# Fitting a nanobody to a putative lumazine-binding protein

A surface that mixes hydrocarbon with polar groups poses a chemical problem. Burying nonpolar side chains is favorable, but any polar group covered along with them loses its water and needs a new partner. Our target, a putative lumazine-binding protein from Bacillota (possibly one domain of it), presents such a mixture across a site built from strands, loops and a helical stretch.

Target sequence: METRREKSIRDLLEQYFDAISNADVVKLKTIFHPNASMYGYLGDQVVVGTPEIFYADLNSKPSMIKQNIKCTCVVDSIQVISNTATASILVDNFYGVATVNDSFHLIKFDNEWKIVCKTFTTL

Starting nanobody: QVQLVESGGGLVQAGGSLRLSCAASESIDDVSLMGWFRQAPGPEREFVATIFLSSDSPYYRNSVKGRFTISRDNAKNTVYLQMNNMKPEDTAVYYCAAARSFLEIFFGRALYWGQGTQVTVSS

Predicted complex (target, then binder):
């Protein structure tokens, strides 16, 4: 049974998936904390830094929705401890090229949940 | 058919500089970024640098940050890699690539690859 706080994280993850599906970088910047970090692997290549490269990549091409790419998202886990949370999602068929596992660390900041770190890997 | 042609490779002493060029035979409308990869003796081709064609935003492998600079001349369909303070571990065949996305280029799914240019750094 999902708690009220777990639902808040699920709602944020749904907003995240909507934003990446539409390449809505403005919306993504409201979901990520301004000082968020992002680390992961695209195949064998490591990506180190912030979401700025992710924003740039999304802005560089038509959205998945506009291209009729059928991408899906499944929430794998949510854990909330006081004003912190972790969550993971599986994004299948991202831009028609990859399945991506995203793991998030979140904090509740000024009564809003924000992603402060994303780690990811392609599978 | 678009062709990528690298030039500027050669032999350089450690600490020296070299500038690579990658010229596209015509304007490339189906890609969002261009970049450089390198392959030393062994199976793995490794990422070096990319530049997004819409924003001129660069991204670098961590080991080359501060030493290498990627840039482009849009009027000439050309991307440059300025390599300063070169080290023996920079010795490799350097390949130019153009791709639809940051994600695709890292999966080796670039639409266009050059034939490569040898760079050798002697100690």
């Amino acid at each position: 049974m999902e708690t009220r706080r777990e639902k808040s994280i699920r709602d944020l993850l749904e907003q995240y998936f909507d934003a990446i599906s539409n390449a809505d970088v403005v919306k993504l910047k409201t979901i990520f904390h301004p000082n968020a970090s992002m680390y992961g692997y695209l195949g064998d290549q490591v990506v180190v830094g912030t979401p700025e490269i992710f924003y740039a990549d999304l802005n560089s091409k038509p959205s998945m929705i506009k291209q009729n790419i059928k991408c899906t998202c499944v929430v794998d886990s949510i854990q909330v401890i006081s004003n912190t949370a972790t969550a993971s999602i599986l994004v299948d068929n991202f831009y028609g090229v990859a399945t991506v596992n995203d793991s998030f660390h979140l904090i509740k900041f000024d009564n809003e949940w924000k992603i402060v770190c994303k780690t990811f890997t392609t599978l | 058919q678009v062709q990528l042609v690298e030039s500027g490779g050669g032999l350089v002493q450690a600490g020296g500089s070299l500038r690579l060029s990658c010229a596209a035979s015509e304007s490339i409308d189906d890609v969002s970024l261009m970049g450089w990869f390198r392959q030393a003796p062994g199976p793995e081709r490794e990422f070096v640098a990319t530049i997004f064609l819409s924003s001129d935003s660069p991204y670098y492998r961590n080991s080359v940050k501060g030493r290498f600079t990627i840039s482009r001349d849009n009027a000439k369909n050309t991307v440059y890699l300025q390599m300063n303070n070169m080290k023996p571990e920079d010795t490799a065949v350097y390949y130019c690539a153009a791709a639809r996305s940051f994600l695709e280029i890292f999966f080796g799914r670039a639409l266009y690859w050059g034939q490569g240019t040898q760079v050798t750094v002697s100690s």

Residues are numbered sequentially along each chain, without an antibody numbering scheme. All structures here are computed, and every effect reflects how a prediction rates the interface, so nothing is measured. Each variant is made from the running best and compared with it.

## CDR3 and CDR2

F102K replaces an aromatic ring in the binder's CDR3 with a flexible, positive side chain. The starting design has no dependable placement on the target, so Phe102 has no contacts to describe. Predicted binding is weaker, and the starting design remains the running best. The variant's placement is also uncertain, leaving no structural explanation.

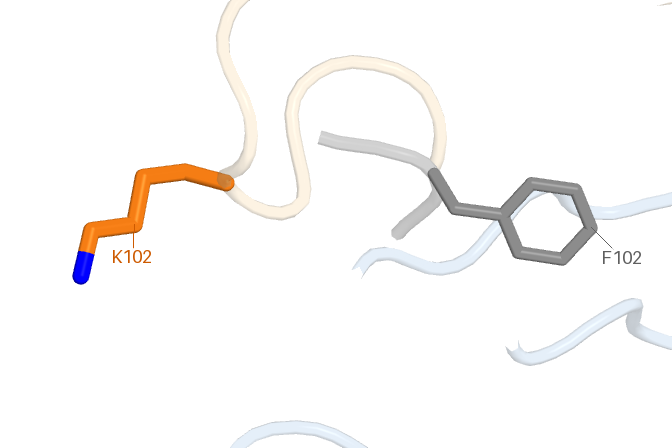
F102K, with the old binder laid onto the new pose, has the old side chain in gray and the new in orange, while no target residue (blue in close-ups) is near enough to draw. Each close-up shows one of several predicted models, with close polar atoms joined by dashes; the description keeps to bonds found in a majority of the models.

S57V/P58T changes neighboring residues in the binder's CDR2, neither of which has reliable contacts yet. This variant is expected to be a much stronger binder and becomes the running best. The model now settles on a binding position, with binder Val57 against target Ala56 and Thr58 making no consistent contact. Valine may supply a useful nonpolar patch, or removing proline may let the loop adjust, but the two effects cannot be separated.

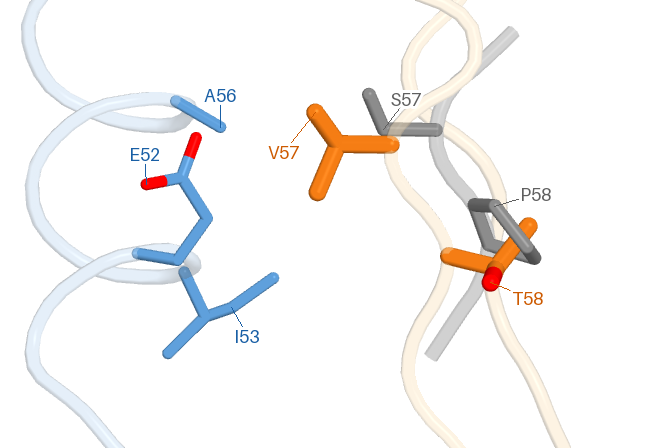
S57V/P58T beside target Glu52, Ile53 and Ala56.

E104D shortens an acidic CDR3 side chain that only grazes target Val97. The mutation is predicted to weaken binding and is dropped. Aspartate grazes the same valine, so the contacts do not explain the difference.

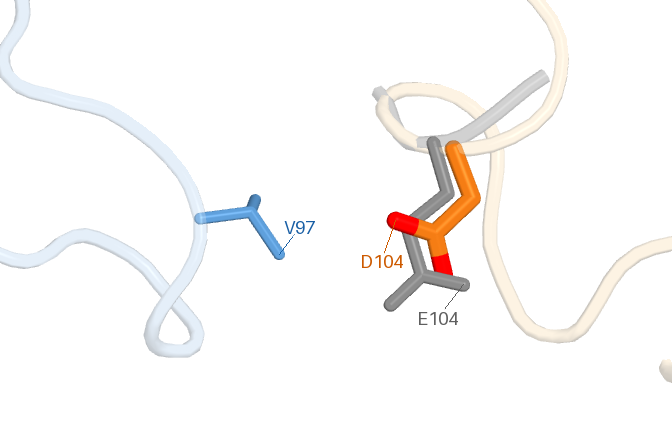
E104D near target Val97.

F107M exchanges a CDR3 ring that lies against target Leu42, Gly43, Ala98 and Thr122 for a flexible nonpolar chain. Predicted binding is stronger, and Met107 joins the running best. It touches only Leu42 and Thr122, while binder Arg109 gains contact with target Val97. A slimmer side chain may let this part of the loop sit more comfortably, even though it reaches fewer residues itself.

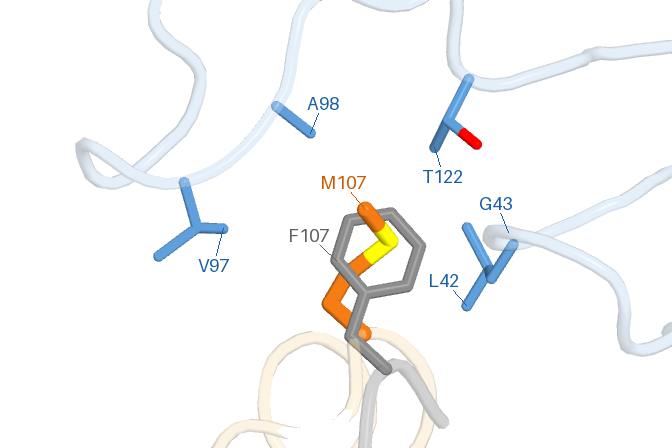
F107M with target Leu42, Gly43, Val97, Ala98 and Thr122.

## The helix and the neighboring strands

F52Y adds a hydroxyl to the binder ring that covers target Ile53, Ala56, Asp57 and Ser60 on the helix. The variant is expected to be a weaker binder, so Phe52 stays. Tyrosine keeps those contacts and adds hydrogen bonds to the side chain and backbone of Asp57. Such bonds replace ones made with water, which may be why they bring no gain, though the contacts do not account for a loss.

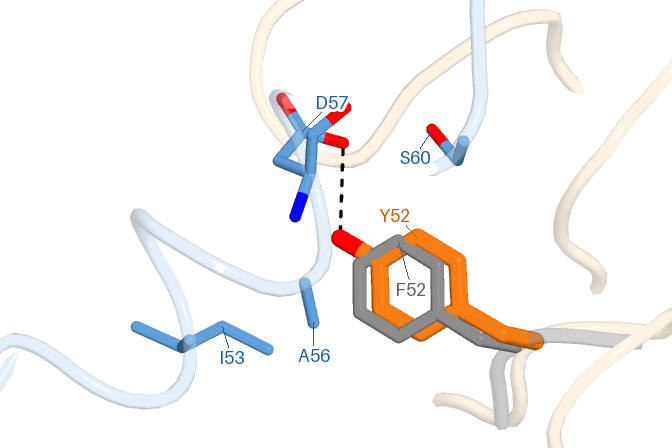
F52Y against target Ile53, Ala56, Asp57 and Ser60.

Y59V removes a CDR2 ring that contacts target Val47 and Ile53 and hydrogen bonds to the backbone of target Val48. Predicted binding weakens, and the mutation is set aside. Valine reaches only Ile53. Binder Phe52 also loses target Ile53 and Ser60, although binder Leu103 picks up target Ala98. The short, branched side chain may leave too little support for the neighboring packing.

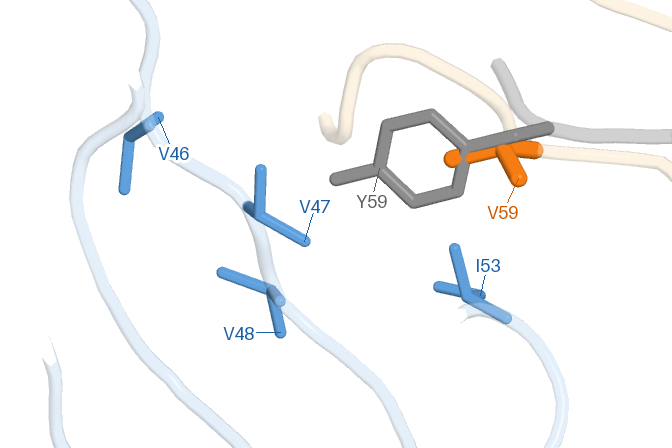
Y59V with target Val46, Val47, Val48 and Ile53.

F106M replaces the CDR3 ring that rests on target Leu42, Gln45 and Val47. It is predicted to strengthen binding and is carried forward in the running best. Methionine retains Leu42 and Gln45 but gives up Val47. As at binder position 107, a pliable nonpolar chain may fit the surface around Leu42 better than a rigid ring.

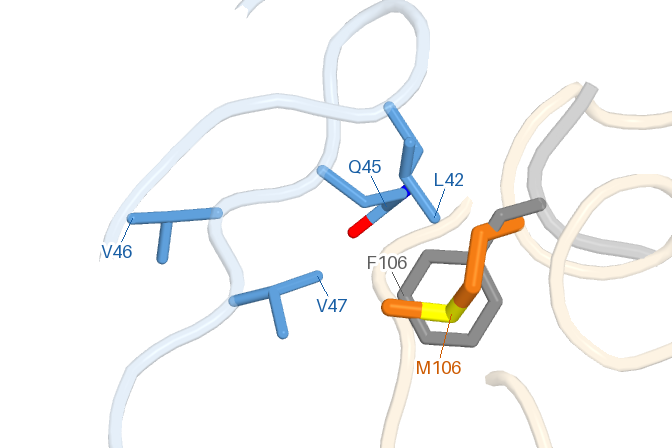
F106M beside target Leu42, Gln45, Val46 and Val47.

R100L/M107A alters binder Arg100, which brushes target Ser60 and Lys61, and binder Met107, which meets target Leu42 and Thr122. Predicted binding is weaker, and neither mutation is kept. Leu100 just reaches Lys61, Ala107 only skims Leu42 and Gly43, and binder Leu103 trades target Val97 for Ala98. Alanine is plausibly too small to fill the space, but the loss of arginine could also contribute.

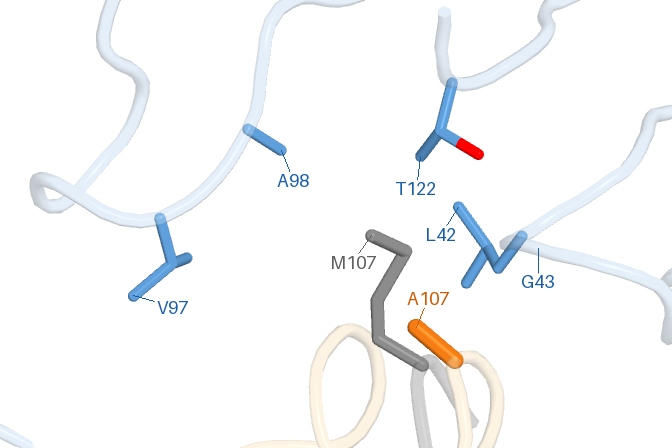
The M107A mutation with target Leu42, Gly43, Val97, Ala98 and Thr122.

## CDR2 around target Ile53 and Ala56

V57I adds a carbon to the binder side chain that touches target Ala56. Predicted binding is essentially unchanged, and the running best retains valine. Isoleucine also meets only Ala56, so the extra carbon apparently finds little more to cover.

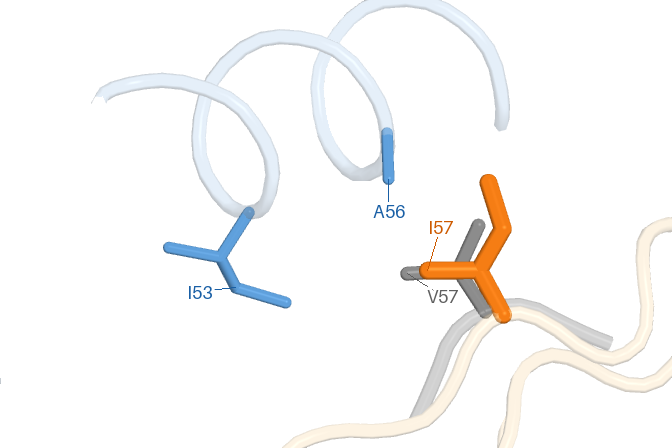
V57I near target Ile53 and Ala56.

Y59M puts a long, flexible chain in place of the binder tyrosine that spans target Val47 and Ile53 and bonds to the Val48 backbone. The variant is expected to bind about as well, and Tyr59 stays. Methionine contacts only Ile53, as valine did, yet Phe52 keeps its contacts this time. The hydrogen bond therefore looks dispensable. Side-chain length may matter more, although the valine variant was made before F106M.

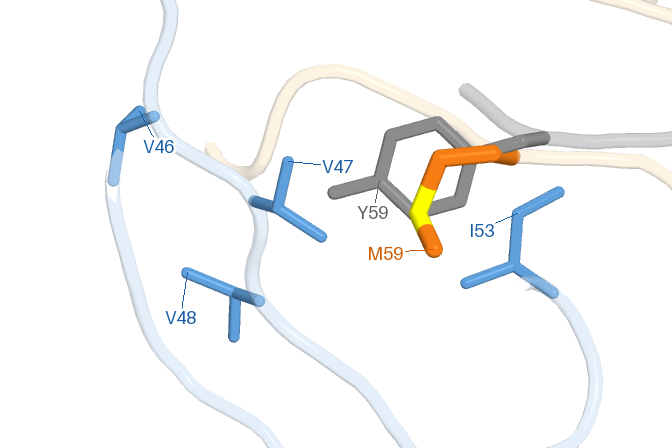
Y59M with target Val46, Val47, Val48 and Ile53.

V57T swaps a methyl for a hydroxyl in the binder residue facing target Ala56. No appreciable change in binding is predicted, and the mutation is not adopted. Threonine preserves the contact. Valine, isoleucine and threonine all branch at the beta carbon, so that shared shape may be enough here, whether or not the side chain is wholly nonpolar.

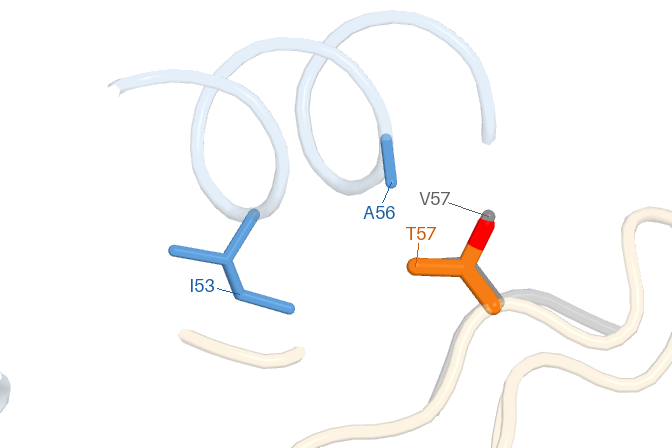
V57T near target Ile53 and Ala56.

## Target Asp57 and its surroundings

S32I/F52N changes a CDR1 serine in light contact with target Ser60, together with the binder ring covering target Ile53, Ala56, Asp57 and Ser60. The pair is predicted to weaken binding and is discarded. Ile32 now rests against Ser60, Asn52 hydrogen bonds to it, and binder Ser101 gains a hydrogen bond to target Lys61. These additions probably fail to replace the ring's broad coverage of the helix, although neither mutation is tested alone.

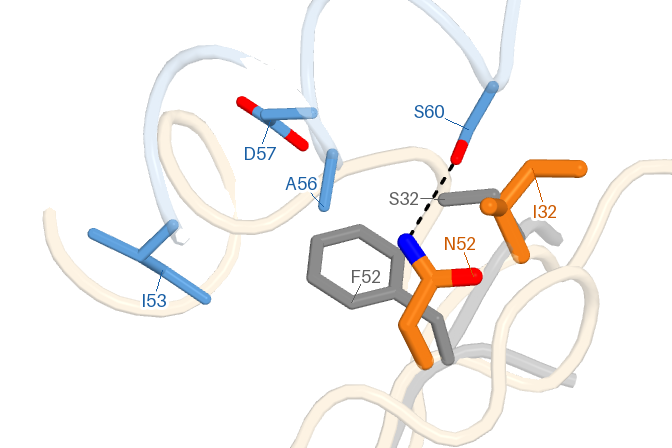
S32I/F52N with target Ile53, Ala56, Asp57 and Ser60.

S101E/F102L changes adjacent CDR3 residues. Binder Ser101 touches target Lys61, while Phe102 lies among target Leu42, Val47, Ile53 and Asp57 and bonds to Asp57 through its backbone. Predicted binding is much weaker, so the running best stands.

Glu101 contacts target Lys61 and Tyr95 but forms no salt bridge, and Leu102 keeps the backbone bond but no longer reaches Val47. Binder Leu103 loses its own backbone bond to Asp57, binder Met107 shifts from target Leu42 to Ala98, and binder Ser32 closes in on target Ser60. The loop appears to be unseated, whether by the smaller side chain, the added charge or both.

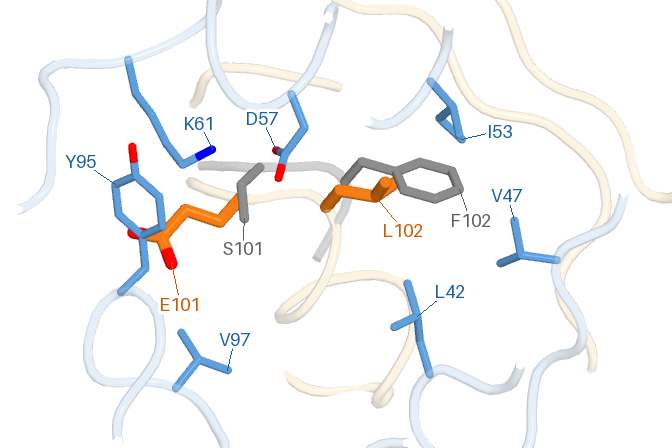
S101E/F102L among target Leu42, Val47, Ile53, Asp57, Lys61, Tyr95 and Val97.

F52Y returns, now in a binder carrying Met106, with Phe52 again covering target Ile53, Ala56, Asp57 and Ser60. This time predicted binding is about the same, and phenylalanine is retained. Tyrosine makes the same packing contacts and hydrogen bonds to Asp57 as before. The earlier penalty may be specific to that background, but in neither setting do the added bonds yield a predicted benefit.

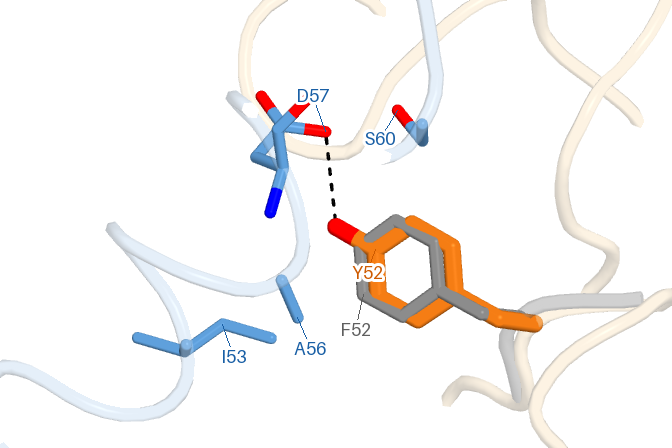
F52Y in the Met106 background, against target Ile53, Ala56, Asp57 and Ser60.

## The surface around target Leu42

M106H introduces a polar ring where the binder's methionine meets target Leu42 and Gln45. This variant is expected to be a weaker binder and is not kept. Histidine touches the same residues, but binder framework residues Arg45 and Phe47 lose their backbone hydrogen bonds to target Gln45. Binder Tyr59 also loses target Ile53, while binder Ser32 gains target Ser60. The stiff, polar ring may displace the framework from the strand, a reminder that a mutation can act beyond its own contacts.

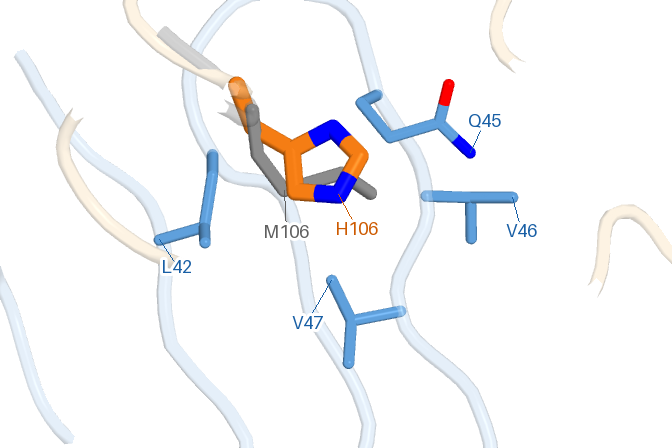
M106H beside target Leu42, Gln45, Val46 and Val47.

L103V shortens a CDR3 residue that contacts target Leu42, Phe94 and Val97 and bonds through its backbone to target Asp57. Predicted binding holds roughly level, and the running best keeps leucine. Valine retains Phe94 and the backbone bond but loses Leu42 and Val97, while binder Met107 gains target Ala98. The backbone bond may matter more here than the side chain's full reach.

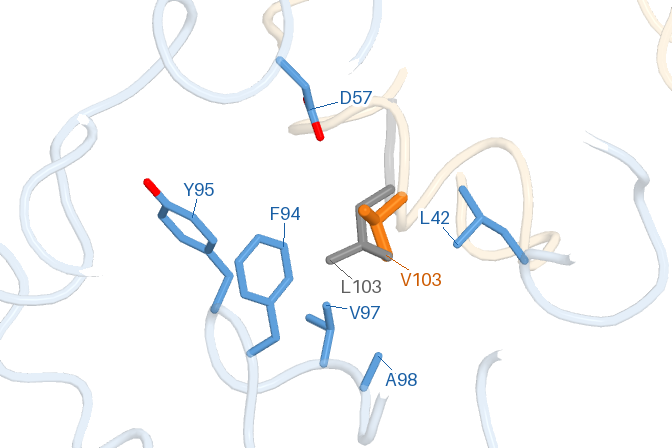
L103V with target Leu42, Asp57, Phe94, Tyr95, Val97 and Ala98.

F52R/L103I replaces the binder ring over target Ile53, Ala56, Asp57 and Ser60, along with the leucine against target Leu42, Phe94 and Val97. The combination is predicted to weaken binding greatly, and both mutations are dropped.

Arg52 forms a salt bridge with Asp57 but otherwise touches only Ala56. Ile103 keeps Leu42 and its backbone bond to Asp57. Binder Arg100 gains interactions with target Ser60, Lys61 and Gln67, yet the framework's backbone bonds to target Gln45 disappear. Binder Glu44 also moves away from the like charge of target Asp44, suggesting that the framework has pulled back. Since position 103 tolerates valine, losing the ring is the likelier cause, but this remains an inference.

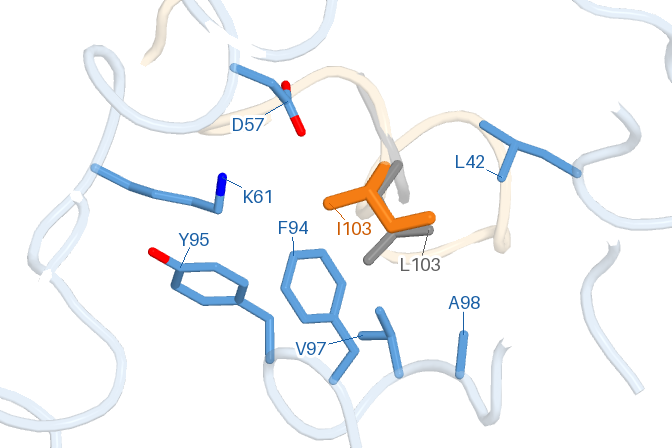
The L103I mutation with target Leu42, Asp57, Lys61, Phe94, Tyr95, Val97 and Ala98.

## The interface as a whole

The overall best design carries S57V/P58T/F106M/F107M. It has a confidently modelled interface and is expected to be a much stronger binder than the starting nanobody.

Its sequence: QVQLVESGGGLVQAGGSLRLSCAASESIDDVSLMGWFRQAPGPEREFVATIFLSSDVTYYRNSVKGRFTISRDNAKNTVYLQMNNMKPEDTAVYYCAAARSFLEIMMGRALYWGQGTQVTVSS

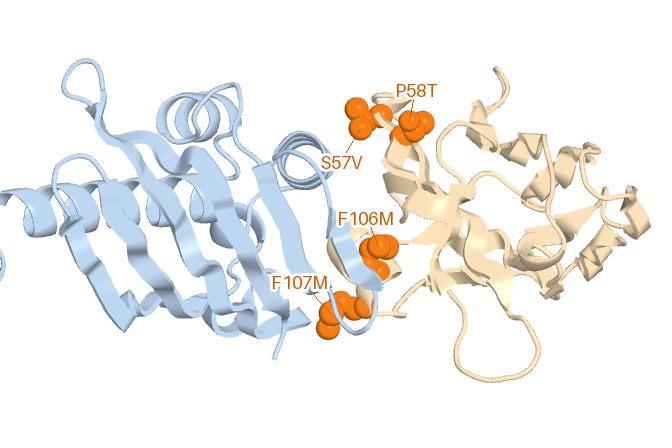
The whole final complex, with the target in pale blue, the binder in pale orange and side chains that differ from the start as orange spheres.

The predictions favor nonpolar coverage anchored by backbone hydrogen bonds. Binder Phe52 covers the target helix, and Phe102 bridges from that helix to target Leu42 and Val47. Both are best left aromatic, although the evidence at 102 comes only from a double mutation and an uncertain starting model. The backbones of binder residues 102 and 103 hold target Asp57, while those of binder Arg45 and Phe47 hold target Gln45.

Around target Leu42, the predictions favor flexible methionine over phenylalanine at binder positions 106 and 107. Position 57 accepts valine, isoleucine or threonine, all tested beside Thr58. Position 59 accepts tyrosine or methionine, position 103 accepts leucine or valine, and position 104 does better with glutamate than aspartate.

They argue against valine at binder position 59, histidine at 106 and probably alanine at 107. Above all, they favor keeping the nonpolar packing and backbone bonds intact, and avoiding mutations that trade them for a new side-chain hydrogen bond or salt bridge.